Side-chain changes in a minibinder for an ArsR family regulator

The target is a DNA-binding transcriptional regulator of the ArsR family from Bradyrhizobium.

Target sequence: MVDTDIFKALADPTRRKVFEKLAGGSLNASALRDGLEISQPAMSQHLAVLRAAGLVREQRQGRFVNYEVDPDGIASIGTWLARYRAYWPKRIEALSDLLKDMDQ

Starting binder sequence: DFPLLFVKFFLKLMTVLDEVEAMENDDDSLQAIKDKFEDLIDYMKDYIAALKAAGESQEDIDLAEEYKEYPKKLRNIIRDILESRRRR

Computed backbone of the complex, before any changes:
Amino acid sequence: MVDTDIFKALADPTRRKVFEKLAGGSLNASALRDGLEISQPAMSQHLAVLRAAGLVREQRQGRFVNYEVDPDGIASIGTWLARYRAYWPKRIEALSDLLKDMDQ
Amino acid sequence: DFPLLFVKFFLKLMTVLDEVEAMENDDDSLQAIKDKFEDLIDYMKDYIAALKAAGESQEDIDLAEEYKEYPKKLRNIIRDILESRRRR
């Protein structure tokens, strides 16, 4: 397990979209960029962060690289969600206040 | 695959919460966000029903019920705002 926690890896909206795409099946980096407005170096960095967090793994076949969700990463997200329950009430309360202020 | 389905809910919830922070203060934006929360609530209702049908643990069901309450709370606030504005 690398030092980067799962929350940090999935806090980025683009990384969440990349992860969601891979949950639907193995893809190469070019196919992952379809529908995302990011450069190839940015995609490489997102994948590196997801791999370092243990959420994504790669499969090399010659010069081709495919990416897929790491099954151990799915288990780790479940454990993380169970541990960080205190985070969510605080986030929800802050957003509740924001919404109520809009109505003023 | 129950773990993956739960993770999909979590990822979508994070995204919609980000959208609440960034949204414009108008009825169309409020309605769009409310609809997304309603989709998440419905998703979790179906997920919980599937857990029960498969005989999964009460701990898993209780966790899913807890997470369903988060979009529900925000949906209710938005609904109340929109109803209040309709009466003005």

All structures and binding changes here are computed predictions, not measurements.

Problem 1. What verdict would you give D18N, in the binder's first helix, for binding the target?

Solution. Unfavourable; predicted binding goes down. Aspartate forms salt bridges with target R16 and R91, whereas neutral asparagine manages only a hydrogen bond to R91. The negative charge seems to matter, and the starting sequence remains the working design.

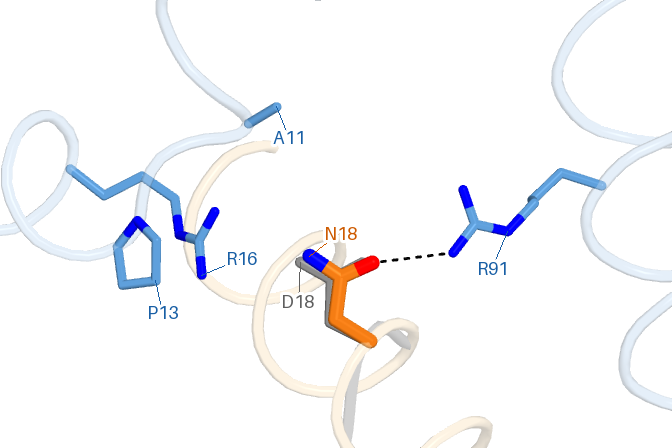
D18N near target R16 and R91, with the old side chain gray, the new one orange and target residues blue. Dashes in these pictures mark polar contacts in a single prediction; a bond that most other predictions lack is treated as absent in the text.

Problem 2. Gain, loss or no change from D18R?

Solution. A predicted loss. The arginine cannot be placed with confidence, but a positive charge plausibly suits target R16 and R91 poorly. The binder keeps D18 and its salt bridges.

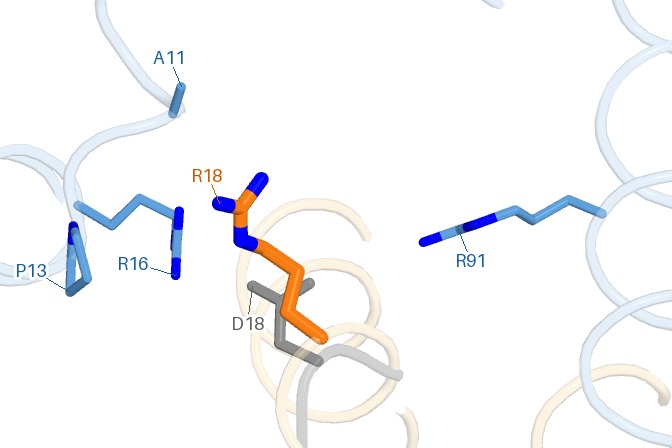
D18R near target R16 and R91.

Problem 3. What happens to binding with N25M in a loop and I77Q in the third helix?

Solution. It is expected to stay put. Methionine gives up a hydrogen bond to the backbone of target M102 but lies against L99, M102 and D103. Glutamine adds hydrogen bonding to target S96 and loses K100. These trades may cancel, and neither mutation is kept.

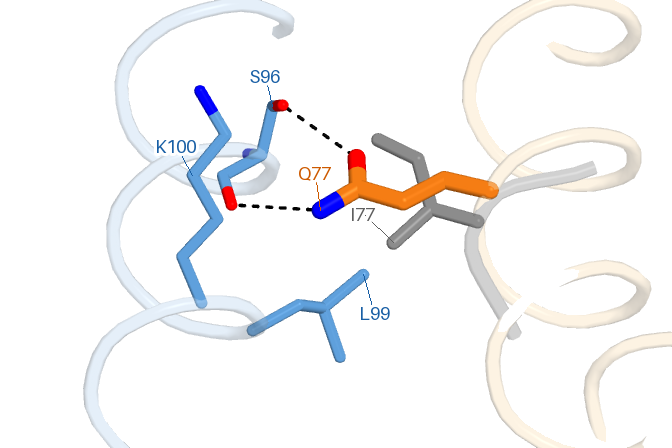
I77Q near target S96, L99 and K100.

Problem 4. What verdict would you give V7L, in the first helix?

Solution. Favourable; modelled binding goes up. Valine touches target I77, while the longer leucine also reaches F19, probably filling this hydrophobic patch more fully. V7L enters the working design.

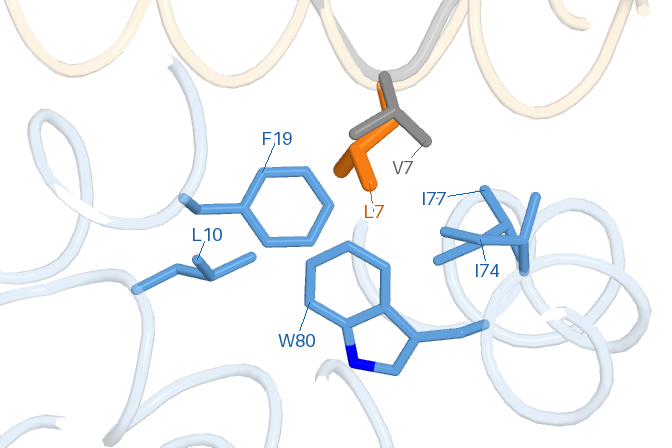
V7L near target L10, F19 and I77.

Problem 5. Gain, loss or no change from F10G, one turn along?

Solution. A computed loss. Phenylalanine nestles among target L10, W80, L81, Y84 and W88, but glycine only grazes W88. Removing the side chain probably leaves a cavity and may loosen the helix, so glycine is dropped.

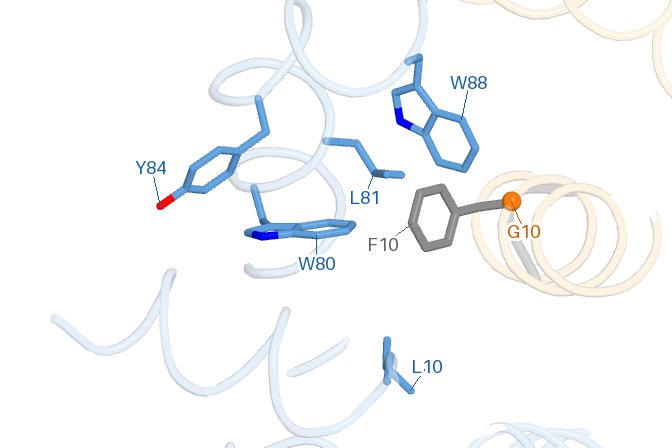
F10G near target W80, L81, Y84 and W88.

Problem 6. What happens to binding with F6Y in the first helix and I78N in the third?

Solution. It is predicted to hold steady. Tyrosine retains target L81 and adds G78, and asparagine still touches target L99. Elsewhere, binder R85 loses its salt bridge to target D103. The pair is not kept.

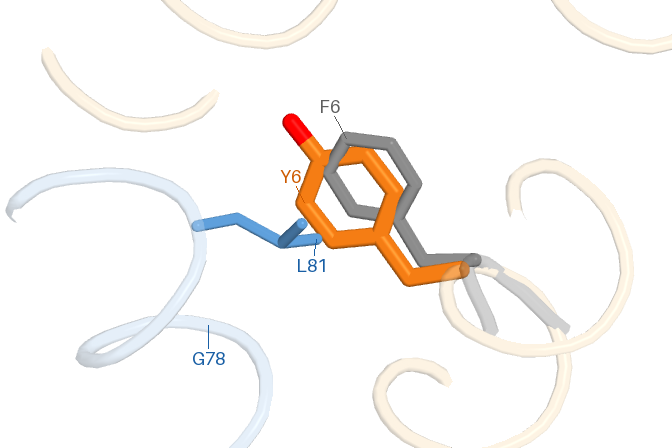
F6Y near target G78 and L81.

Problem 7. How would you judge L11V, in the first helix?

Solution. Favourable; predicted binding rises. Valine preserves leucine's contacts with target L10, R16 and F19 and adds E20, while binder L7 now reaches target I74. A smaller side chain may let the helix settle more snugly. L11V is carried forward.

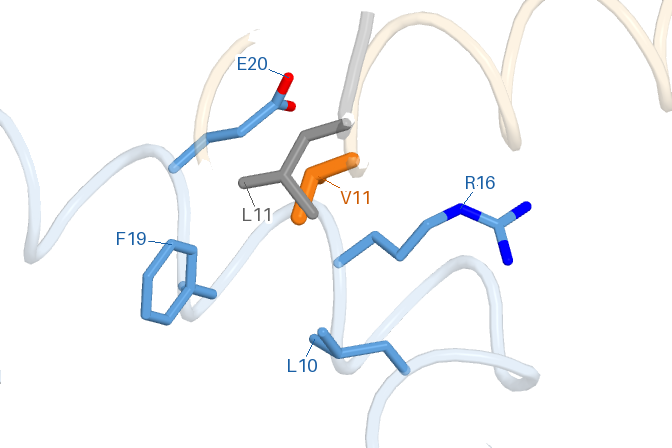
L11V near target L10, R16, F19 and E20.

Problem 8. Gain, loss or no change from R85I, late in the binder's third helix?

Solution. A modelled loss. In the working design, this arginine hydrogen-bonds to the backbone of target M102. Isoleucine's shorter, nonpolar side chain cannot do so and finds no lasting contact, which likely explains the drop. Arginine stays.

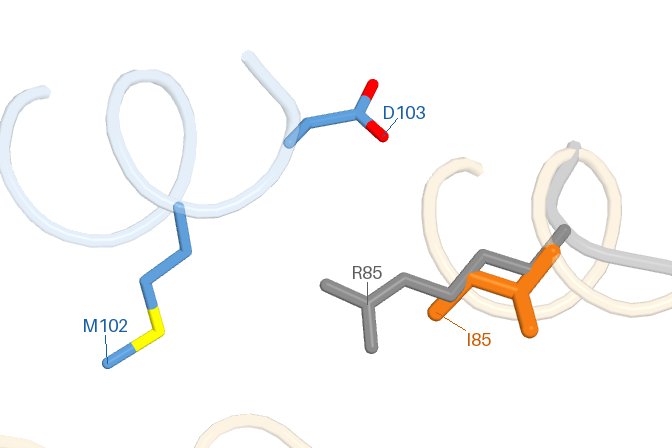
R85I near target M102 and D103.

Problem 9. What happens to binding with K8W and L13Y, both in the first helix?

Solution. It is computed to stay about level. Tryptophan loses lysine's contact with target A23, while tyrosine rests on target W88 as leucine does. Binder K12 gains a salt bridge to target E20, but binder D18 loses one to target R91. Neither mutation is adopted.

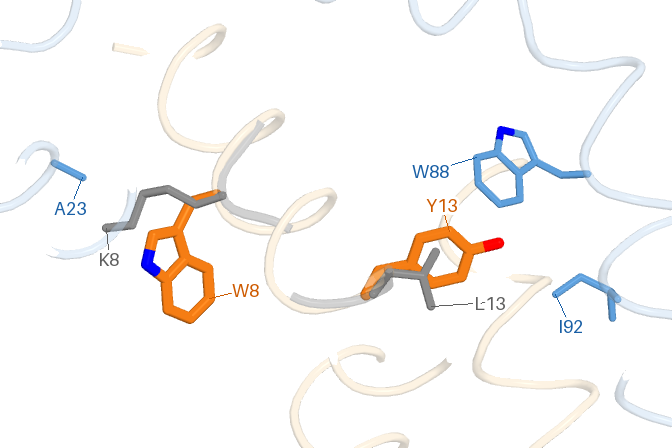
K8W and L13Y with target A23, W88 and I92.

Problem 10. What verdict would you give T15Y, in the first helix?

Solution. Strongly unfavourable; predicted binding falls sharply. Threonine hydrogen-bonds to target R16. Tyrosine instead leans on R16 and K17 and bonds to the K17 backbone. Its bulk may disturb the fit around R16, though the contacts alone do not explain so large a drop. Threonine stays.

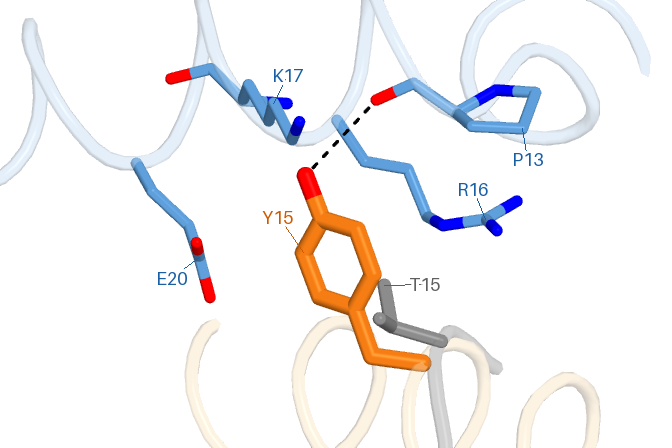
T15Y near target R16, K17 and E20.

Problem 11. Gain, loss or no change from L74R, in the third helix?

Solution. A large predicted loss. Leucine sits against target I92, L95, S96 and L99. Arginine gains a salt bridge to target E93 and hydrogen bonds to S96 and the I92 backbone, but loses L95. Binder Y67 also loses its hydrogen bond to target W88. The new bonds probably cannot repay the cost of putting a charge in a greasy patch, so leucine remains.

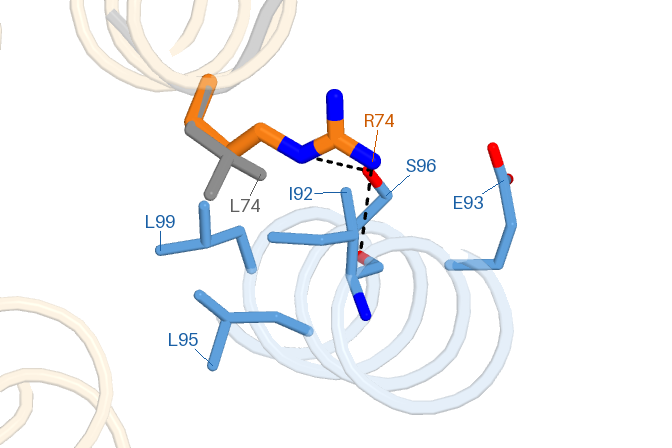
L74R near target I92, E93, L95, S96 and L99.

Problem 12. What happens to binding in the Y67I variant, also in the third helix?

Solution. It is expected to go down. Tyrosine contacts target L81 and W88, hydrogen-bonding to both W88 and the L81 backbone. Isoleucine holds none of these, presumably because it lacks the reach and the hydroxyl. Tyrosine is retained.

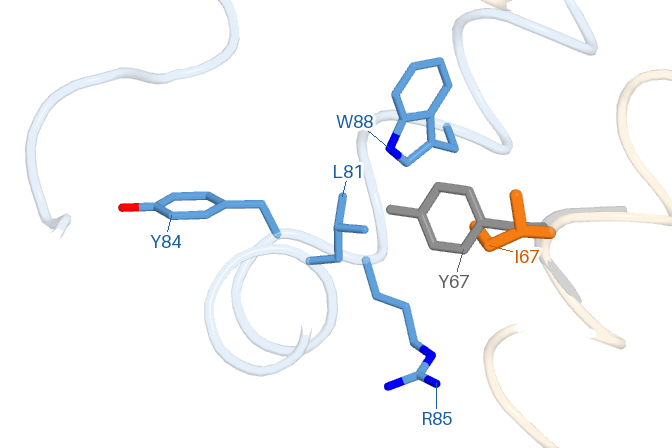
Y67I near target L81, Y84 and W88.

Problem 13. What verdict would you give D1S, at the binder's amino terminus, together with K8L?

Solution. Favourable; computed binding goes up. Position 1 has no stable contact with the target before or after. At position 8, lysine touches only target A23, while leucine spans F19, E20 and A23, and binder K12 gains a salt bridge to E20. Broader packing may help, but neither mutation is tested alone. Both join the working design.

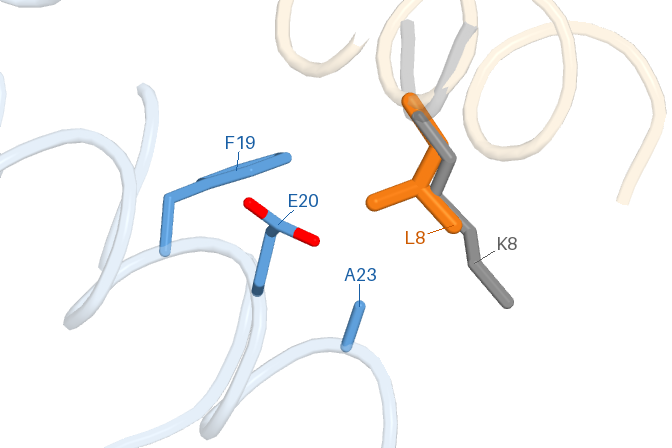
K8L near target F19, E20 and A23.

Problem 14. Gain, loss or no change from F10I?

Solution. A predicted gain. Isoleucine gives up target F7 but keeps W80, L81 and W88. Meanwhile, binder L7 reaches target L10 and binder V20 reaches target L95. Taken with the glycine result, this suggests that the site needs hydrophobic bulk but fits a compact branch better than a ring. F10I is kept.

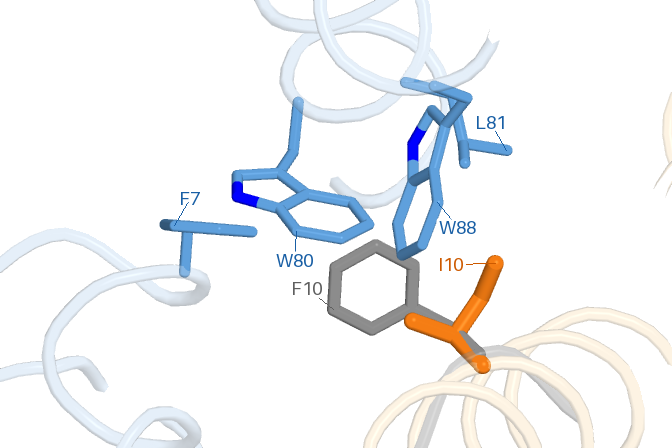
F10I near target F7, W80, L81 and W88.

Problem 15. What happens to binding in the L8V variant?

Solution. It is predicted to stay put. Leucine covers target F19, E20 and A23, whereas valine merely brushes F19 and A23, so close packing here may not be essential. The working design keeps leucine.

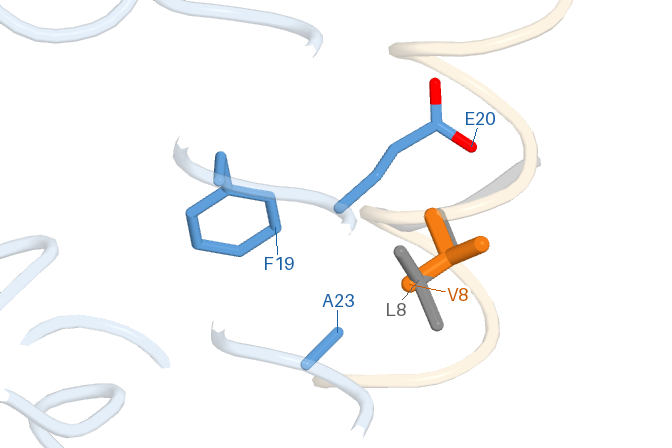
L8V near target F19, E20 and A23.

Problem 16. How would you judge L13Y on its own?

Solution. Unfavourable; modelled binding drops. Either residue touches target W88, but with tyrosine, binder L17 loses target W88 and I92. The ring may crowd its neighbour. The neutral result in trial 9 involves K8W and a different working design, so the cost may depend on context. Leucine stays.

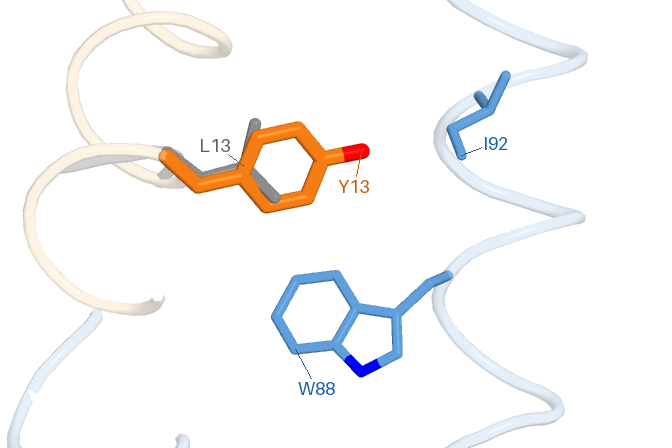
L13Y near target W88 and I92.

Problem 17. Gain, loss or no change from P3D, early in the first helix?

Solution. Essentially no predicted change. Proline touches target I74, and aspartate touches both I74 and I77. A charged group probably earns little from these nonpolar neighbours, and proline remains.

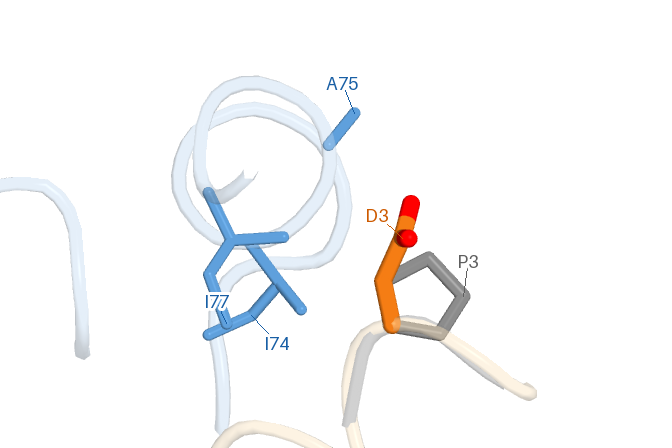
P3D near target I74, A75 and I77.

Problem 18. What happens to binding with V16T, in the same helix?

Solution. It is expected to stay flat. Neither valine nor the similarly sized threonine consistently meets the target, which likely explains the indifference. The mutation is not kept.

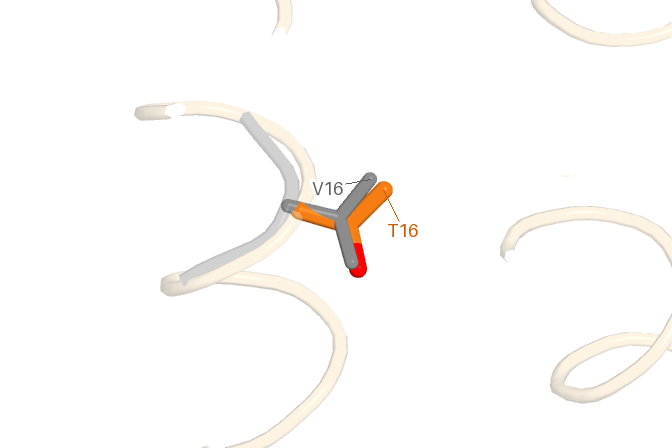
V16T, with no target residue close enough to be drawn.

The best design overall carries D1S, V7L, K8L, F10I and L11V. Its interface is confidently modelled, and it is predicted to bind far better than the start.

Final binder sequence: SFPLLFLLFIVKLMTVLDEVEAMENDDDSLQAIKDKFEDLIDYMKDYIAALKAAGESQEDIDLAEEYKEYPKKLRNIIRDILESRRRR

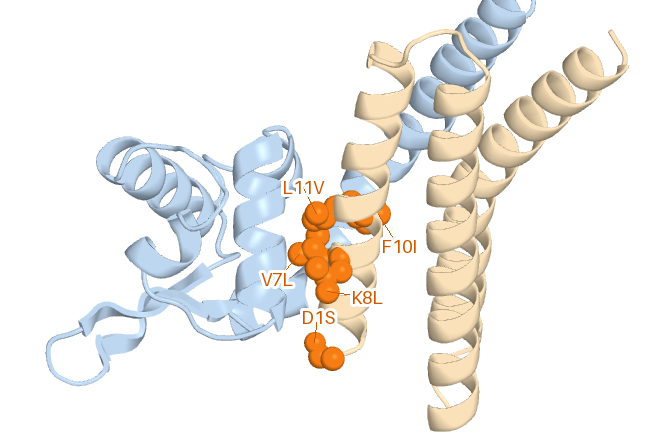
The final complex, with the target pale blue, the binder pale orange and side chains that differ from the start as orange spheres.

What, then, does this target want? Along the binder's first helix, the predictions favour aliphatic side chains of well-matched size: leucine at 7 against target F19 and I77, isoleucine at 10 against target W80, L81 and W88, and valine at 11 beside target L10 and F19. Position 8 accepts leucine or valine, and 13 prefers leucine to tyrosine. Near the target's R16 and R91, the preference turns polar, with a small hydrogen-bonding threonine at 15 and a negative aspartate at 18.

On the third helix, the predictions favour tyrosine at 67 to pack and hydrogen-bond with target W88, leucine at 74 against target I92 and L95, and arginine at 85 to reach target M102 or D103. They argue against emptying position 10, removing or reversing the charge at 18, or putting isoleucine at 67 or 85, and most strongly against a bulky ring at 15 or arginine at 74.